# Designing a minibinder for an Hpt domain

The target is an Hpt domain-containing protein from Bacteroidota.

Target sequence: MEINYKLYRIREMAEGDEDFVKELVSAFLQEIPEDMFHLKEAVLEFNNTQIKYYAHKMKPTIDLFETGLLEDIIELEKMGNSTGNNSEIQTIFLKVITQLELVIAEMKLDFNIA

Starting binder: MEEEREAVEEMEEELRAAIKALRGEGGSEDEMAKAAFSVARRFIRRFKNVNKTLAFRILVEFLWEVREEEEEEEEQ

A model of the two together, with the target as the first chain:
Amino acid sequence: MEINYKLYRIREMAEGDEDFVKELVSAFLQEIPEDMFHLKEAVLEFNNTQIKYYAHKMKPTIDLFETGLLEDIIELEKMGNSTGNNSEIQTIFLKVITQLELVIAEMKLDFNIA
Amino acid sequence: MEEEREAVEEMEEELRAAIKALRGEGGSEDEMAKAAFSVARRFIRRFKNVNKTLAFRILVEFLWEVREEEEEEEEQ
Repeated sequence: MEINYKLYRIREMAEGDEDFVKELVSAFLQEIPEDMFHLKEAVLEFNNTQIKYYAHKMKPTIDLFETGLLEDIIELEKMGNSTGNNSEIQTIFLKVITQLELVIAEMKLDFNIA
Repeated sequence: MEEEREAVEEMEEELRAAIKALRGEGGSEDEMAKAAFSVARRFIRRFKNVNKTLAFRILVEFLWEVREEEEEEEEQ
């Protein structure tokens, strides 16, 4: 099922402890939706400092679960450093949020989490 | 509150010690990641009333830092 995220690296590092793998997935599902909410608020308010903060915060998790968004979140973080075009920020933000919603939905299905 | 702070500091110290030992032995990024997972697993299960999200946050940030340090060394 792992279409929108991958657990190959996590499973190797967990050395067969599938209960721990599920704990990590549960932590993702507890943390990432709140980060997404705050990132959305920052984008809507044109708050570049907060856009940078939440993009930076989400970056290690996005990488660990191999969501395919690493380059996008890095770009969003960089745009938080500049007075760049708000249209470009919104475009990348929508790509990130759309993909993360697919990741969240798939994780909930794969691990029977409501 | 002080117990949670002490637990976090203990986890961070244990992570740093494990990584320092592996670097002294020429350990790979994969070995460092497995050590970090082992430390995090022990803390999450030892301190069940500790905020698991915080332990998770420490783990992922540490793994990211290890990866960045490896990339910097490869550029030299």

Every structure and binding outcome here is a computed prediction, and nothing has been measured.

## 1. A40V, T53H and V60I

In the starting binder, our template, A40 grazes target F20, T53 lies against target E31, and V60 meets target P60. Would A40V, T53H and V60I tighten or loosen the grip on the target?

Tighten it, by prediction, so this candidate becomes the template. V40 rests on target F20, I60 covers target P60, T61 and L64, and H53 only brushes target Q30. The larger hydrophobic side chains may fill gaps, though no single change can take the credit.

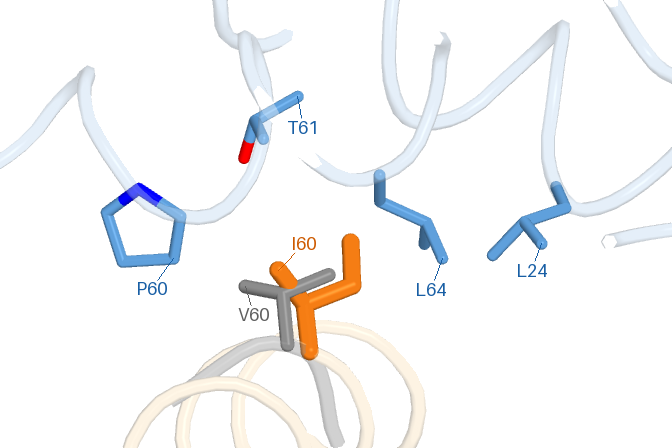
V60I beside target L24, P60, T61 and L64, with the old side chain gray, the new one orange and target residues blue. These views use one predicted model apiece and draw its polar contacts as dashes; some don't hold up in repeat predictions, and the text doesn't count them.

## 2. F56L, L59S and I60Y

Binder F56 covers target F20, E23, L24 and A27, L59 touches target F20, and I60 meets target P60, T61 and L64. What happens to binding with F56L, L59S and I60Y?

It probably deteriorates sharply, and no reliable complex emerges. Losing hydrophobic surface at 59 or crowding position 60 could be responsible.

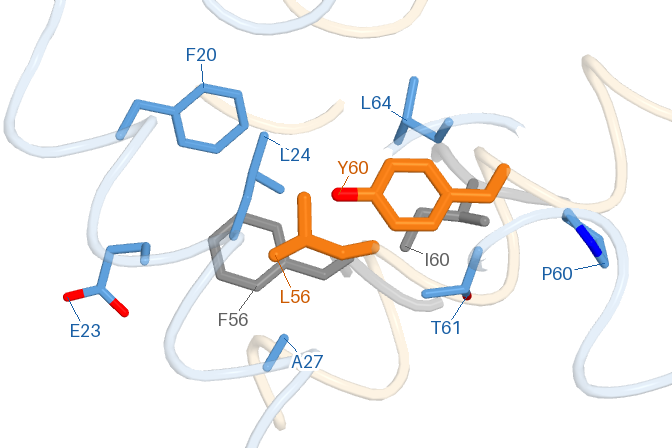
I60Y and F56L with target F20, L24, P60 and L64.

## 3. L59Y

Binder L59 leans on target F20. Does L59Y cost us anything in binding?

Yes, a great deal of predicted binding is lost. Y59 meets target M13 instead, and binder F37 loses target I10. The ring is probably too bulky for leucine's place.

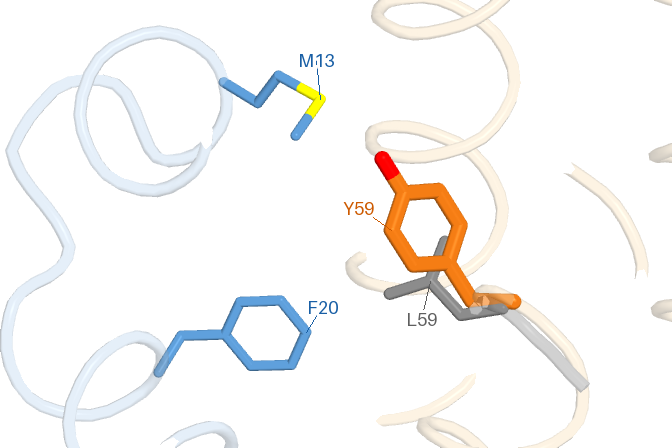
L59Y with target M13 and F20.

## 4. F37Y, R45Y and K52H

Binder F37 nestles among target I10, M13, A14, F20 and L24, while R45 and K52 form salt bridges with target D17 and E23, respectively. Would F37Y, R45Y and K52H tighten or loosen the grip?

Neither, likely, so the template stays. Y37 keeps target M13, A14 and F20 and hydrogen-bonds to target D17. Both salt bridges vanish, suggesting they are dispensable or that new contacts compensate.

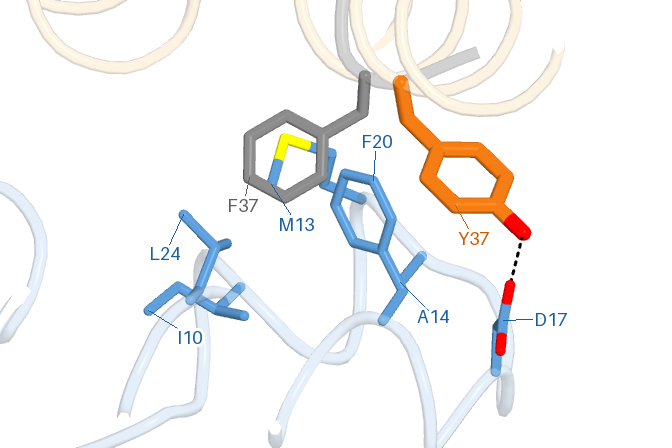
F37Y with target M13, A14, D17 and F20.

## 5. R41Y, R45K and I60H

Binder R41 hydrogen-bonds to the target's A14 backbone, touches its F20 and, like R45, pairs with its D17. Binder I60 covers target P60, T61 and L64. How does binding respond to R41Y, R45K and I60H?

It probably falls steeply, with no dependable placement for the binder. Tyrosine cannot reproduce arginine's salt bridge, and polar histidine may suit the hydrophobic patch poorly.

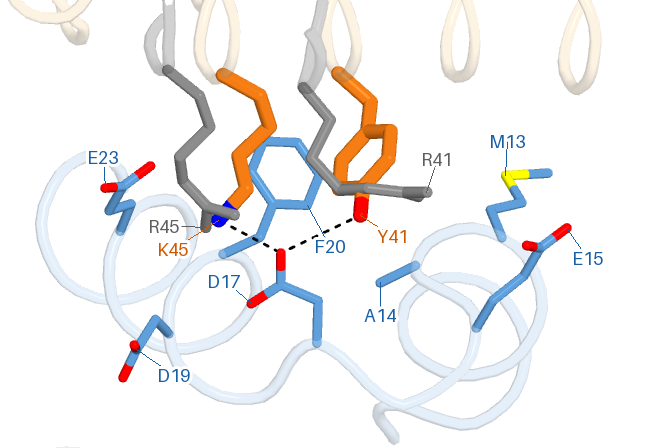
R41Y and R45K with target A14, D17 and F20.

## 6. R45K, W64G and R67K

Binder R45 pairs with target D17, W64 spans target K59, P60, D63 and L70, and R67 pairs with target D63 near target R9. Do R45K, W64G and R67K cost us any binding?

No, predicted binding holds, and we keep the template. Both lysines preserve the salt bridges, while G64 hardly reaches target P60. The contacts do not explain why losing so large a ring is tolerated.

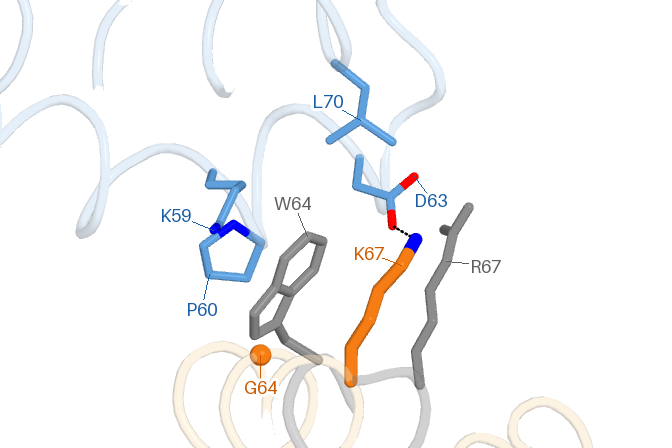
W64G and R67K with target K59, P60, D63 and L70.

## 7. F37Y, L59V and L63P

Binder F37 sits in the patch around target M13 and F20, L59 touches target F20, and L63 touches target L64. Would F37Y, L59V and L63P tighten or loosen the grip?

Loosen it greatly, by prediction, leaving no credible pose. Y37 was tolerated in candidate 4, so suspicion falls on the shorter valine and on proline, which may disrupt the binder's third helix.

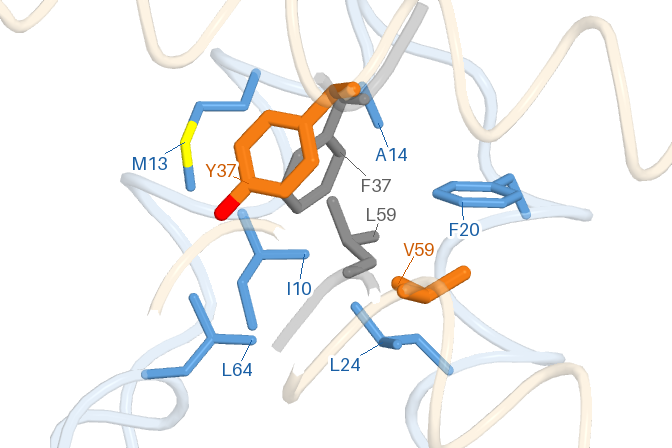
F37Y and L59V laid onto the template's pose, with target M13, F20, L24 and L64.

## 8. D30F, F56I and W64Y

Binder D30 pairs with target R9, F56 covers target F20, E23, L24 and A27, and W64 spans target K59, P60, D63 and L70. What happens to binding with D30F, F56I and W64Y?

It probably improves, and this candidate becomes the template. F30 settles on target E12 and M13, I56 keeps target E23, and Y64 retains tryptophan's partners. Extra cover for the hydrophobic methionine may help, though these changes are not tested separately.

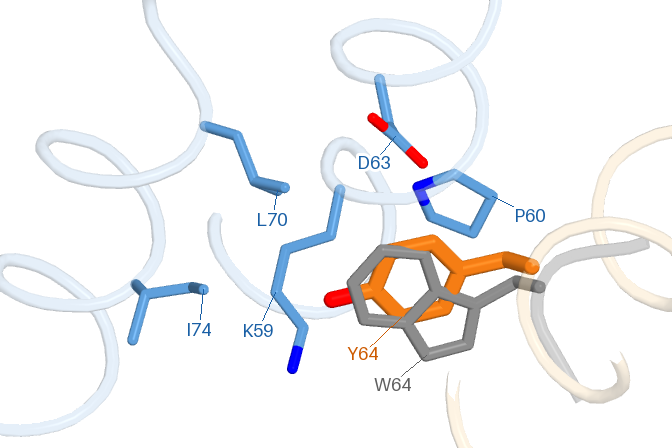
W64Y with target K59, P60, D63 and L70.

## 9. K34N, F37H and I56V

Binder K34 touches target M13 and pairs with target E15, F37 covers target M13, A14, F20 and L24, and I56 meets target E23. Is there a price for K34N, F37H and I56V?

Yes, predicted binding drops. N34 hydrogen-bonds to target E15, H37 to target D17 and the M13 backbone, and V56 touches target E23 and L24. The new bonds may not repay the lost salt bridge and a more polar ring at 37.

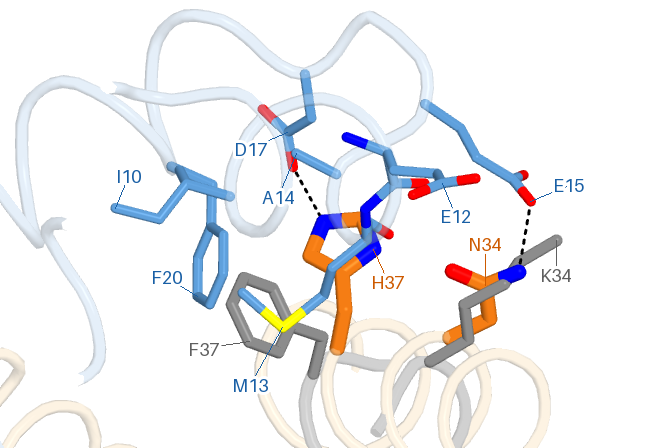
F37H and K34N with target M13, E15, D17 and F20.

## 10. F30N, A33R and V40F

Binder F30 lies on target E12 and M13, A33 on target M13, and V40 on target F20. Would F30N, A33R and V40F tighten or loosen the grip?

Loosen it, likely. N30 hydrogen-bonds to target E12 but leaves M13, and R33 brings positive charge beside target R9. F40 still touches target F20, but its bulk may displace binder F37, which loses target L24. Any of these could hurt.

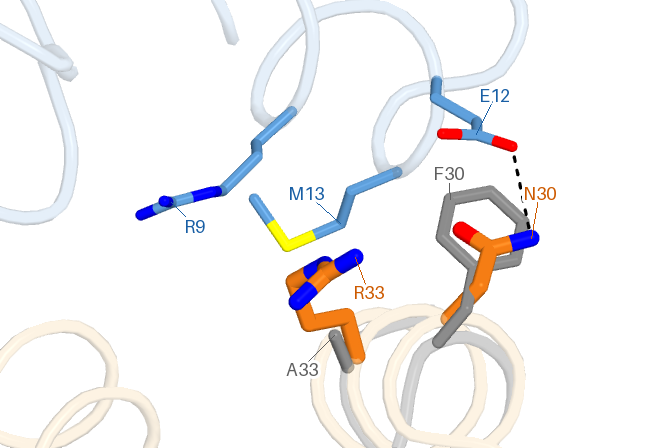
F30N and A33R with target R9, E12 and M13.

## 11. A33N and R67K

Binder A33 touches target M13, and R67 pairs with target D63 close to the positive target R9. How does binding fare with A33N and R67K?

It probably improves, giving us a new template. N33 stays on target M13, while K67 keeps the salt bridge and sits clear of target R9. Reduced repulsion is plausible, but asparagine may also contribute.

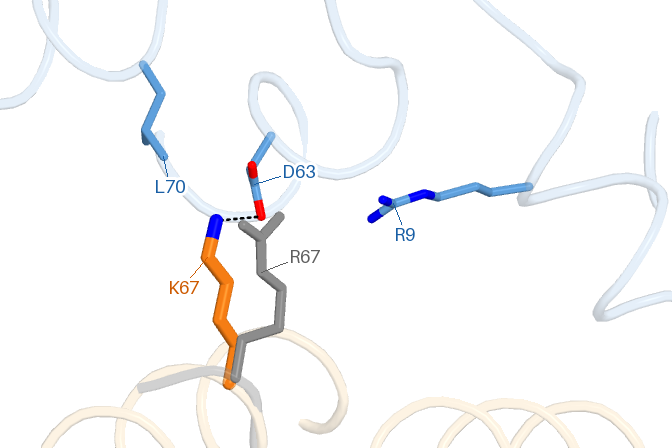
R67K with target R9, D63 and L70.

## 12. K34E, F37L and Y64R

Binder K34 touches target E15, F37 covers target M13, A14, F20 and L24, and Y64 spans target K59, P60, D63 and L70. Do K34E, F37L and Y64R cost us anything?

Yes, the predicted loss is large. E34 and L37 touch only target M13, and R64 shifts to target H56, K57 and P60. The binder seems to slide, perhaps because the acidic target loop repels glutamate and the ring at 37 is gone.

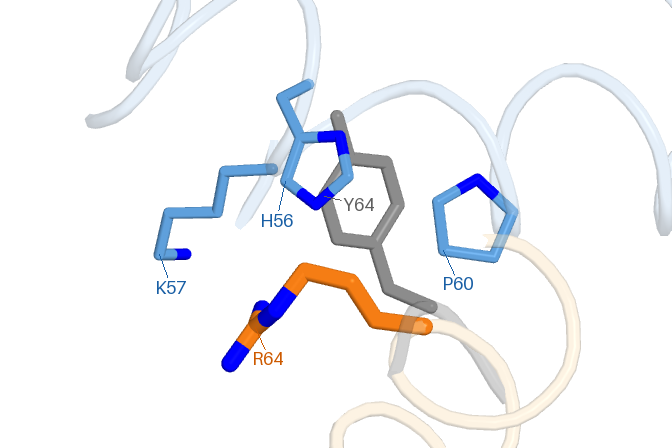
Y64R with target H56, K57 and P60, the template laid onto the candidate's pose.

## 13. F37V and I56L

Binder F37 meets target M13, A14, F20 and L24, and I56 meets target E23 and L24. Would F37V and I56L tighten or loosen the grip?

Loosen it, the prediction says. L56 adds target F20 and A27, but V37 falls short of target L24. Valine probably underfills the space the ring occupies.

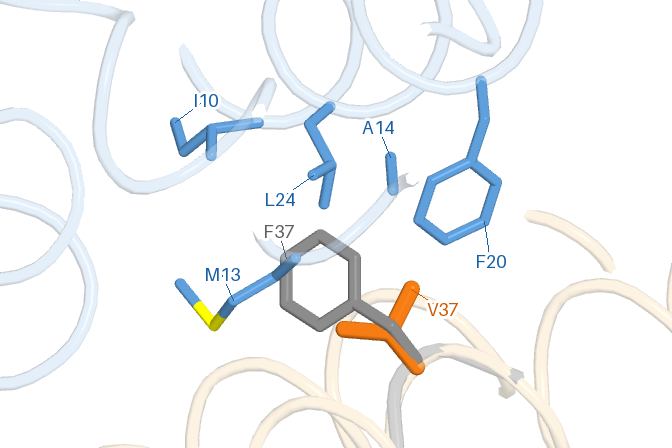
F37V with target M13, A14, F20 and L24.

## 14. K34D

Binder K34 lies against target E15. What happens to binding when the binder carries K34D?

It probably deteriorates badly. D34 puts a negative charge beside target E15, and repulsion is the likely cause. Coming alone, this change also strengthens the case against E34 in candidate 12.

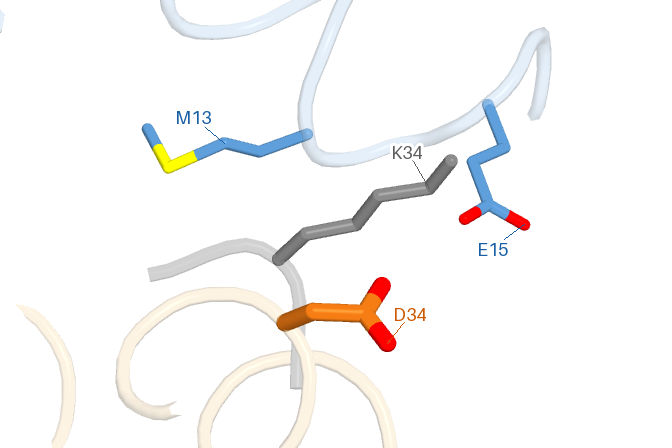
K34D with target M13 and E15.

## 15. R57L

Binder R57 forms a salt bridge with target E31 and sits near target K57. Does R57L cost us any binding?

No, it gains predicted binding, and this candidate becomes the template. L57 rests against target E31, and binder H53 picks up target Q30. Removing a positive charge near the target's lysine seems worth more than the salt bridge.

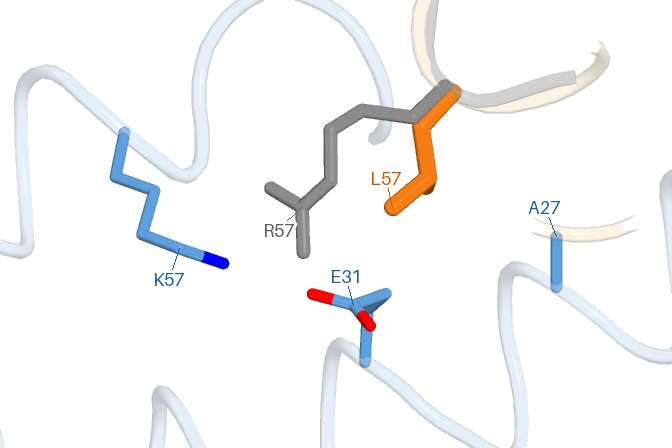
R57L with target A27, E31 and K57.

## 16. N33S and F37A

Binder N33 touches target M13, and F37 covers target M13, A14, F20 and L24. Would N33S and F37A tighten or loosen the grip?

Loosen it, likely. S33 only grazes target M13, A37 keeps just target M13 and F20, and binder F30 and V40 lose contacts too. The smaller side chains probably leave this patch underfilled.

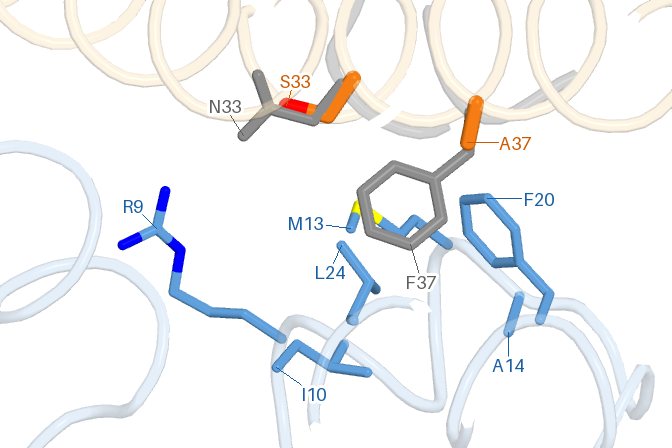
F37A and N33S with target M13, A14, F20 and L24.

## 17. I19V, L63A and Y64G

Binder I19 has no lasting target contact, L63 touches target L64, and Y64 spans target K59, P60, D63 and L70. What happens to binding with I19V, L63A and Y64G?

It probably weakens. V19 stays out of contact, G64 merely skims target P60, and both A63 and binder I60 lose target L64. Since G64 was tolerated in candidate 6, uncovering the target's leucine may matter more, or the losses may add up.

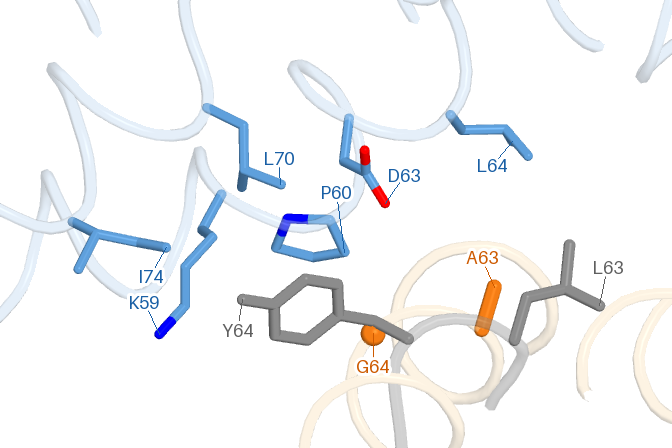
Y64G and L63A with target P60, D63, L64 and L70.

## What this target wants

Candidate 15 is the best overall, with a confidently modelled interface and far better predicted binding than the start. It carries D30F, A33N, A40V, T53H, F56I, R57L, V60I, W64Y and R67K.

Final binder: MEEEREAVEEMEEELRAAIKALRGEGGSEFEMNKAAFSVVRRFIRRFKNVNKHLAILILIEFLYEVKEEEEEEEEQ

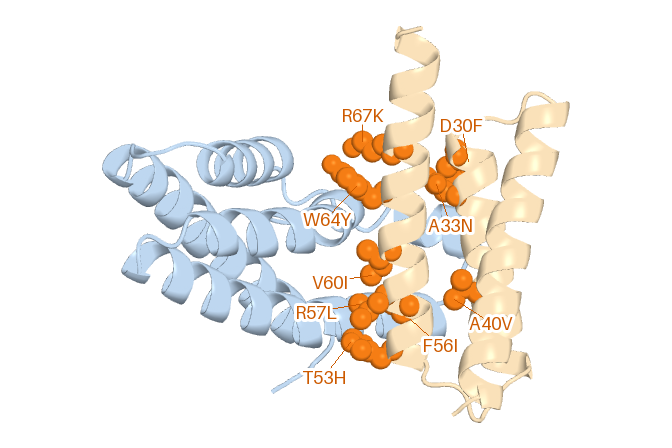
The final complex, with the target pale blue, the binder pale orange and side chains that differ from the start as orange spheres.

The predictions favor a hydrophobic center, built from the binder's second and third helices, over target M13, F20, L24, P60 and L64. They prefer phenylalanine at binder position 37, with tyrosine tolerated, and aliphatic side chains at 40, 56, 59, 60 and 63. Binder F30 and Y64 extend the cover, although the ring at 64 is not always needed.

Around that center, they favor lysine at 34 beside target E15, arginine at 41 by target D17, lysine at 67 by target D63, and uncharged leucine at 57 near target K57. The salt bridges from binder positions 45 and 52 appear optional.

The clearest things to avoid are an acid at 34 and tyrosine at 59, each predicted to be very costly alone. Smaller or more polar replacements at 37 other than tyrosine, polar rings at 60 and proline at 63 also look unfavorable, though they appear only alongside other changes.